The target is lipopolysaccharide core biosynthesis protein from Enterobacteriaceae, possibly one domain of it: MTRQYVVIQPTARQLFKCWDNDKFSRVIDAVQRRGYQVVLTSGPATDEIACVDDIARGCETIPVTGLAGKTRFPELGALIDHADLFIGVDSAPGHIAAAVKTPVICLFGATDHVFWRPWTDDMIQFWAGNYEPMPERHELDRNKKYLSVIPAEDVIAATEKMLPHEARPIDLDSLV

The starting binder is a nanobody, numbered sequentially along its chain: EVQLVESGGGLVQAGGSLRLSCVASGITSDLFFLAWYRQPPGNERDWVATIIPEVRLYADSVKGRFTVSRDNAKNTLYLQMNSLEPEDTATYYCWDDTRQIWGQGTLVTVSS

All structures and binding effects here are computed predictions, not measurements.

## Design 1: positions 32, 50, 55 and 97

The binder takes tyrosine in place of Phe32, leucine in place of Thr50, threonine in place of Val55 and glycine in place of Asp97. In this model, it appears far worse at binding. The original residues reach target Arg3, Ile170, Ala78, His82 and the stretch from Val64 to Leu67. The variant cannot be placed reliably, so contacts cannot tell us which mutation matters.

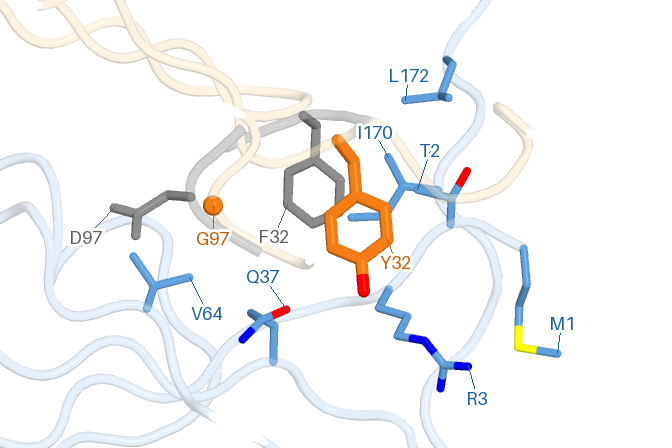
Tyrosine in place of Phe32 and glycine in place of Asp97, with old side chains gray, new ones orange and target residues, including Arg3, Val64 and Ile170, blue. Here and below, any dashes link polar atoms that lie close in one sampled model; the description keeps to bonds found in a majority of the models.

## Design 2: positions 31, 32, 57 and 97

When asparagine in place of Leu31, proline in place of Phe32, aspartate in place of Leu57 and tryptophan in place of Asp97 enter the running best, still the starting binder, predicted binding is greatly weakened. No dependable pose emerges. One possible cost is putting a charge where Leu57 rests against target Leu67 and Glu75.

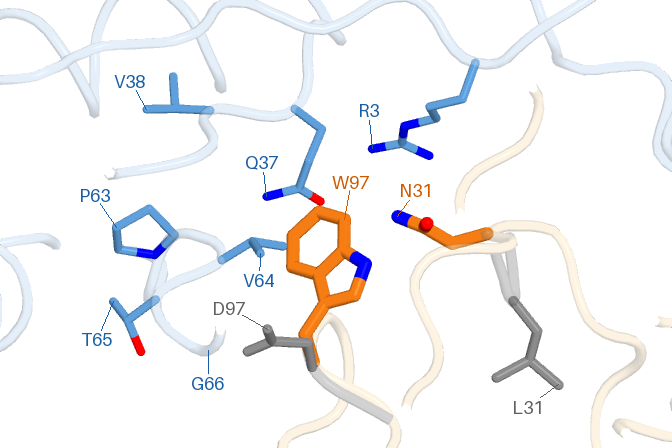
Binder Trp97 and Asn31, overlaid on the earlier pose, with target Arg3, Gln37 and Val64.

## Design 3: position 97

Taken alone, tryptophan in place of Asp97 is predicted to bind far less tightly than the running best. Aspartate touches target Val64 and hydrogen bonds to the backbone of Thr65 and Gly66. Tryptophan lies against all three but makes neither bond, suggesting that bulk cannot replace those polar links.

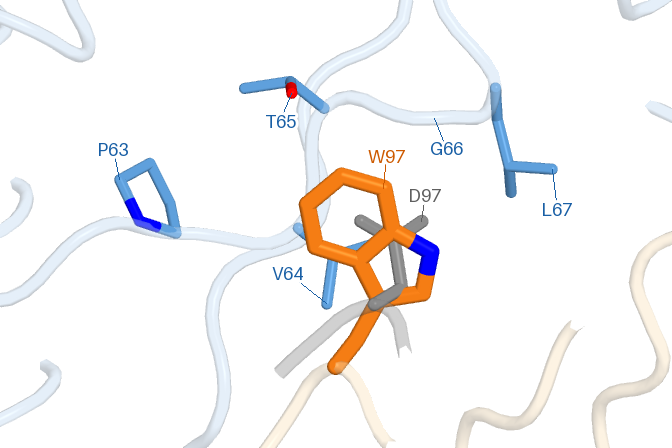
Tryptophan in place of Asp97, beside target Val64, Thr65 and Gly66.

## Design 4: position 97

With serine in place of Asp97, the modelled interface becomes much weaker. Serine still touches target Val64 but loses the backbone bonds. Being small and polar is apparently not enough, perhaps because serine lacks the carboxylate's reach and charge.

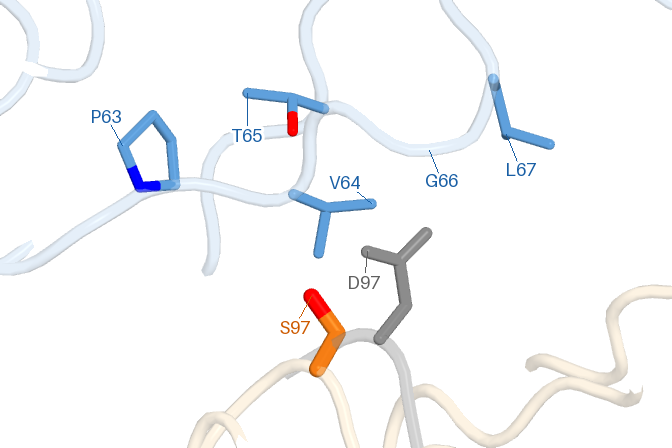
Serine in place of Asp97, beside target Val64, Thr65 and Gly66.

## Design 5: positions 33 and 56

In this model, aspartate in place of Phe33 and valine in place of Arg56 appear to leave the binder far worse at binding. Phe33 sits against target Tyr5, Gln37, Val39 and Val64, while Arg56 only grazes target Val176. A charge on that largely hydrophobic patch is a plausible cause, though the new pose is too uncertain to say.

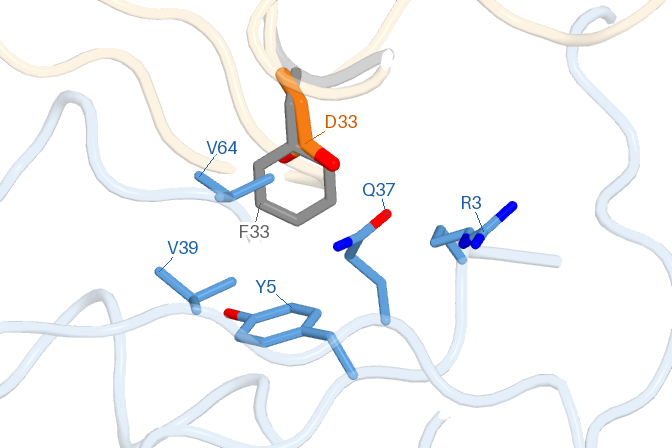
Aspartate in place of Phe33, overlaid on the earlier pose, with target Tyr5, Val39 and Val64.

## Design 6: positions 31 and 53

When aspartate in place of Leu31 and tyrosine in place of Pro53 are introduced, predicted binding is weakened. Position 31, previously without a steady partner, gains a salt bridge to target Arg3. Position 53 trades target Ile170 for Thr2, Tyr5 and a hydrogen bond to the Arg3 backbone. These contacts do not readily explain the decline.

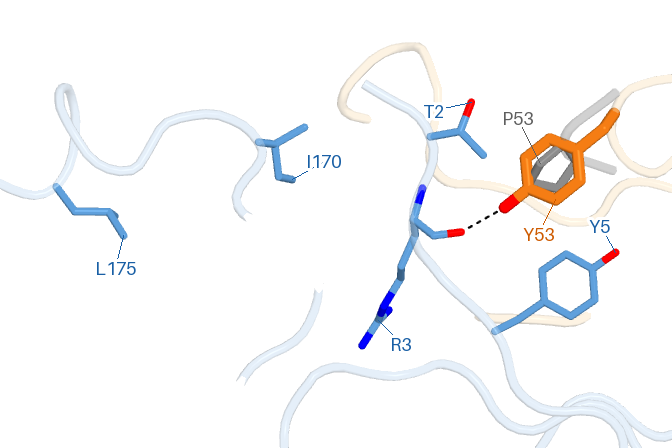
Tyrosine in place of Pro53, with target Thr2, Arg3, Tyr5 and Ile170.

## Design 7: positions 33 and 97

The variant with tyrosine in place of Phe33 and asparagine in place of Asp97 is expected to bind far less tightly. Tyr33 moves toward target Gly66 and Leu67, leaving Tyr5, Gln37 and Val39 to binder Phe32. Asn97 loses the backbone bonds despite resembling aspartate in shape, and binder Thr98 loses its hydrogen bond to target Gln37. Either mutation could be responsible.

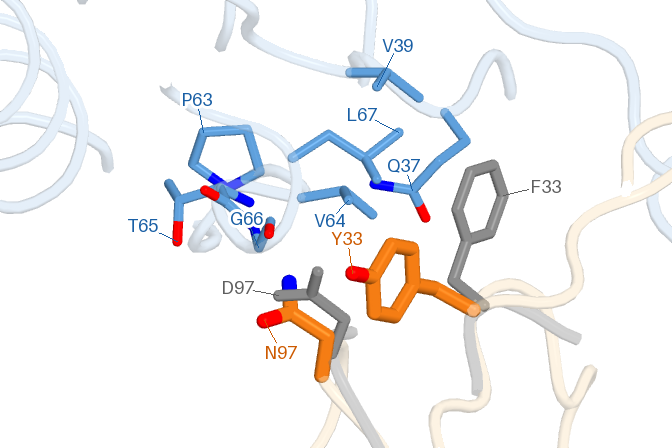
New binder residues Tyr33 and Asn97, with target Val64, Gly66 and Leu67.

## Design 8: positions 30 and 98

With arginine in place of Asp30 and valine in place of Thr98, the predicted interface becomes stronger, and this becomes the running best. Position 30 stays peripheral, brushing target Ile170 and Asp171 instead of Arg3. Val98 exchanges a hydrogen bond to target Gln37 for simple packing. The pose also shifts, costing binder Asp97 its bond to target Thr65, so the source of the gain is unclear.

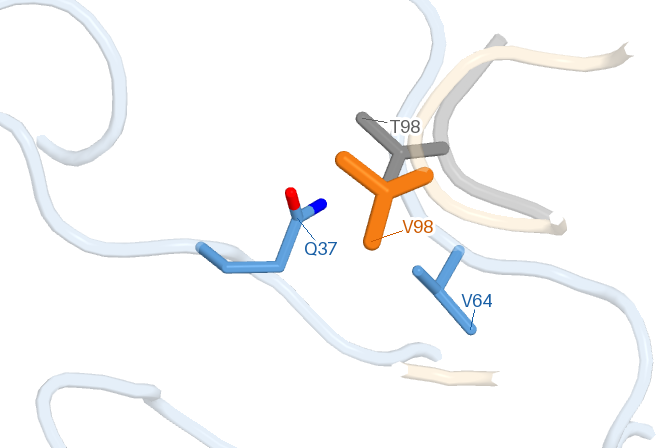
Valine in place of Thr98, with target Gln37 and Val64.

## Design 9: position 57

In this model, phenylalanine in place of Leu57 appears to leave the binder better at binding, and it is carried forward. In the shifted pose, leucine meets only target Glu75, whereas phenylalanine also reaches Leu67 and Thr71. The broader ring probably covers nonpolar surface that leucine leaves open.

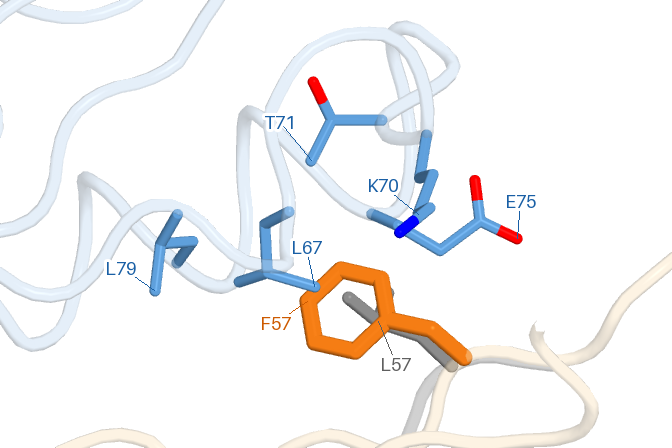
Phenylalanine in place of Leu57, with target Leu67, Thr71 and Glu75.

## Design 10: positions 53 and 56

When arginine in place of Pro53 and lysine in place of Arg56 enter the running best, computed binding is sharply weakened. Unlike proline, Arg53 engages target Arg3 and bonds to its backbone, but binder Glu54 loses its salt bridge to that residue. Crowding positive charges together may be costly. Position 56 skims target Glu75 either way.

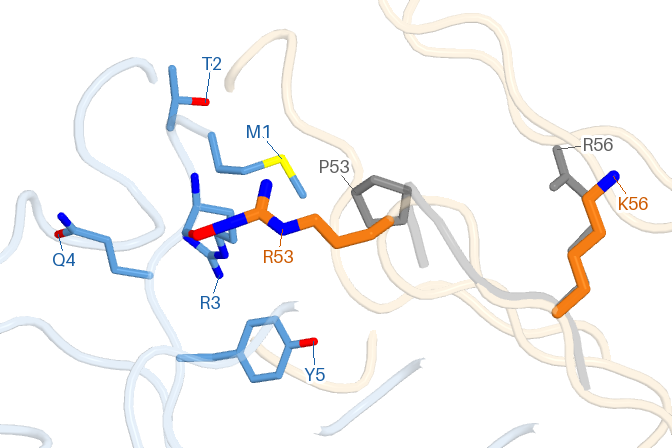
New binder residues Arg53 and Lys56, with target Met1 through Tyr5.

## Design 11: positions 55 and 57

The variant with leucine in place of Val55 and methionine in place of Phe57 is predicted to bind about as tightly as the running best, which stays. As the pose shifts, position 55 moves from target Ala78 to Glu75. Methionine keeps the ring's partners and adds target Lys70, hinting that a flexible hydrophobic chain can also serve.

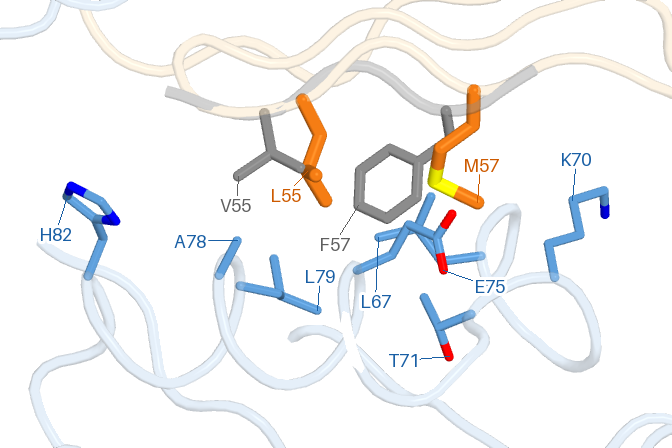
New binder residues Met57 and Leu55, with target Leu67, Lys70, Glu75 and Ala78.

## Design 12: position 56

With only lysine in place of Arg56, the modelled interface becomes weaker. Both side chains just graze target Glu75, so local contacts offer no explanation. Farther away, binder Thr28 and Leu31 lose touch with target Asp173 and Ile170, respectively.

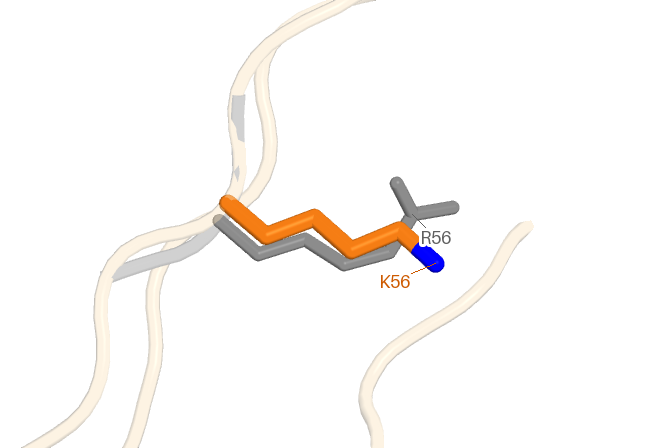
Lysine in place of Arg56, with no target residue near enough to draw.

## Design 13: positions 33, 54, 56 and 100

The binder takes alanine in place of Phe33, proline in place of Glu54, lysine in place of Arg56 and lysine in place of Gln100. In this model, it appears better at binding, and all four mutations join the running best.

The pose shifts. Ala33 keeps only target Val64, while binder Phe32 settles onto target Tyr5, Gln37 and Val39, so the patch retains an aromatic cover. Pro54 stays against target His82 but gives up the salt bridge to Arg3. Lys100 turns glancing contacts into packing with target Ile62 and a hydrogen bond to the Pro63 backbone. Lys56, unfavorable alone, remains marginal. The gain can only be assigned to the combination.

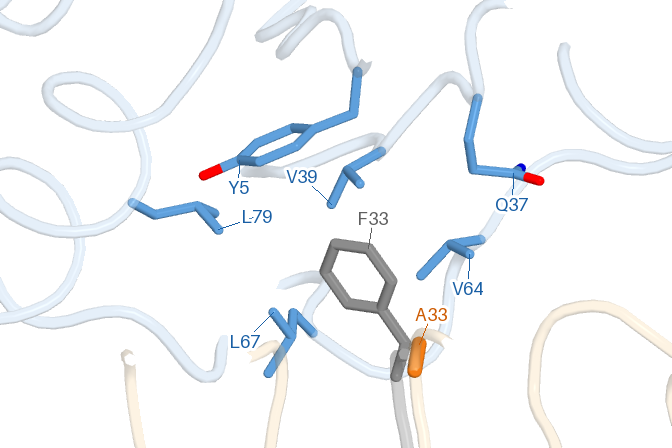
Alanine in place of Phe33, with target Tyr5, Gln37, Val39 and Val64.

## Design 14: positions 55 and 97

When alanine in place of Val55 and glutamate in place of Asp97 are introduced, predicted binding is weakened. Ala55 keeps target Ala78 and adds Leu79. In the running best, Asp97 again bonds to the backbone of target Thr65 and Gly66, but glutamate holds only Gly66. Its extra length may position the carboxylate less well, although the alanine could also contribute.

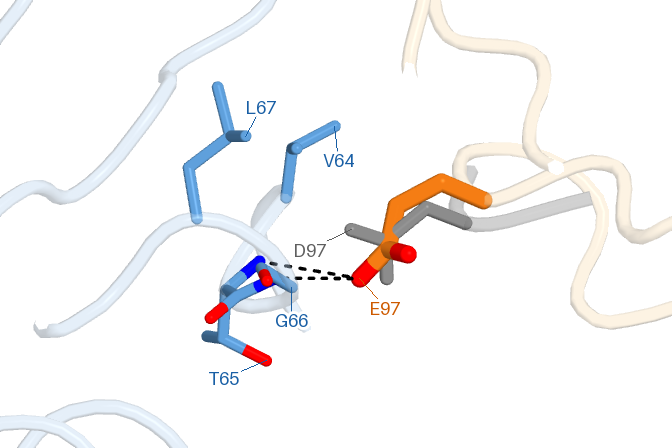
Glutamate in place of Asp97, beside target Val64, Thr65 and Gly66.

## Design 15: positions 32 and 97

The variant with isoleucine in place of Phe32 and tryptophan in place of Asp97 is expected to bind far less tightly. It finds no trustworthy pose, plausibly because it removes both the ring covering target Tyr5 and Val39 and the carboxylate holding the target backbone.

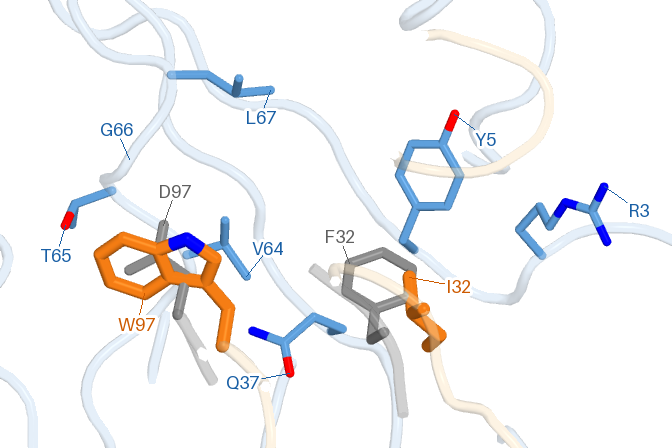
New binder residues Trp97 and Ile32, with target Tyr5, Gln37 and Val64.

## Design 16: positions 30, 54, 57 and 97

With tyrosine in place of Arg30, asparagine in place of Pro54, isoleucine in place of Phe57 and proline in place of Asp97, the computed interface becomes much weaker. Tyr30 finds target Thr2 and Asn54 keeps target His82, but Ile57 loses target Thr71 and Leu79, and Pro97 has no lasting contact. The latter two mutations are the likelier causes.

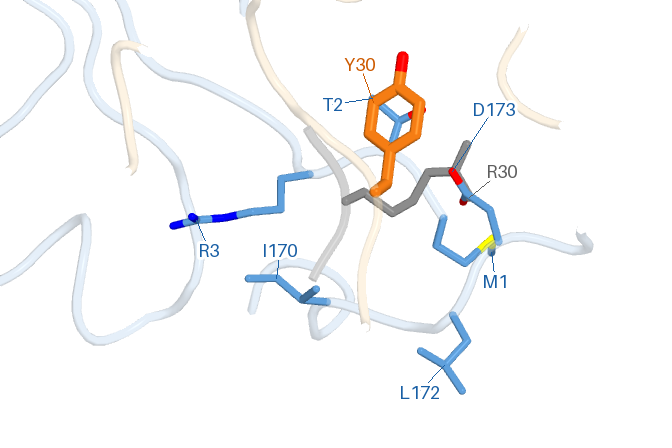
Tyrosine in place of Arg30, with target Thr2, Ile170 and Leu172.

## Design 17: position 53

In this model, threonine in place of Pro53 appears to leave binding no better or worse, and the running best stands. Proline only brushes target Arg3 and threonine has no steady partner, so there seems little to lose.

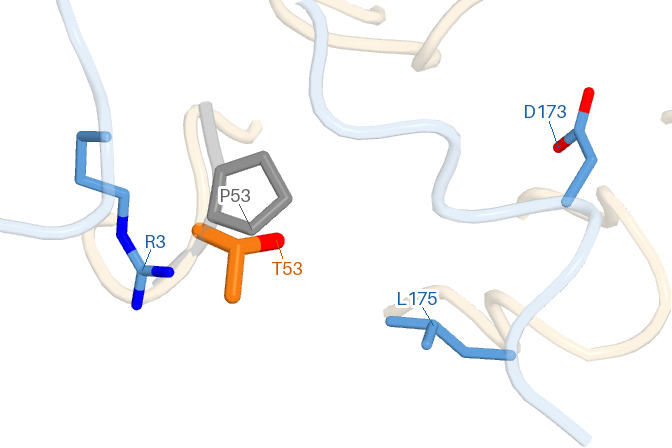
Threonine in place of Pro53, with target Arg3, Asp173 and Leu175.

## What this target wants

Design 13 is the overall best, predicted to bind far better than the start. It carries Arg30, Ala33, Pro54, Lys56, Phe57, Val98 and Lys100.

Its sequence is: EVQLVESGGGLVQAGGSLRLSCVASGITSRLFALAWYRQPPGNERDWVATIIPPVKFYADSVKGRFTVSRDNAKNTLYLQMNSLEPEDTATYYCWDDVRKIWGQGTLVTVSS

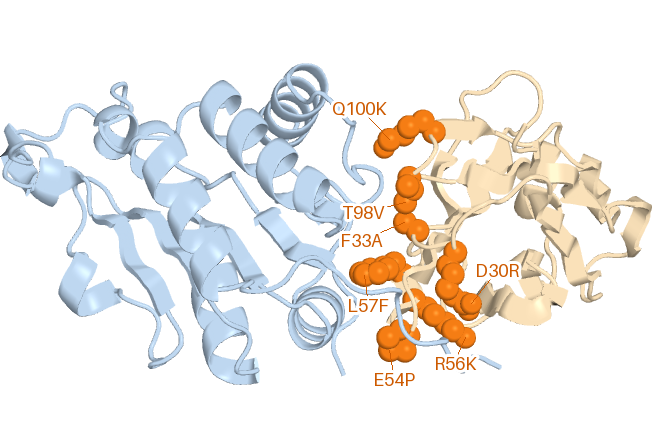
The final complex, with the target pale blue, the binder pale orange and mutated side chains as orange spheres.

The predictions most consistently favor aspartate at binder position 97, facing the backbone of target Thr65 and Gly66. Every design replacing it fares worse, including two that change nothing else. They also favor an aromatic ring over target Tyr5, Val39 and Val64, supplied first by binder Phe33 and finally by Phe32. Position 57 suits a large hydrophobic side chain, with phenylalanine spanning target Leu67, Thr71, Glu75 and Leu79.

Around these, compact nonpolar binder residues at 52, 54, 55 and 98 add packing, and Lys100 reaches the backbone of target Pro63. In the framework, Trp47 rests on target Lys70, while Asp60 and Lys63 form salt bridges with target Arg72 and Glu75, though no mutation tests these three.

The predictions argue against trading the backbone bonds of Asp97 for bulk. More tentatively, since these mutations come with others, they discourage aspartate at 33 or 57 and large side chains at 53.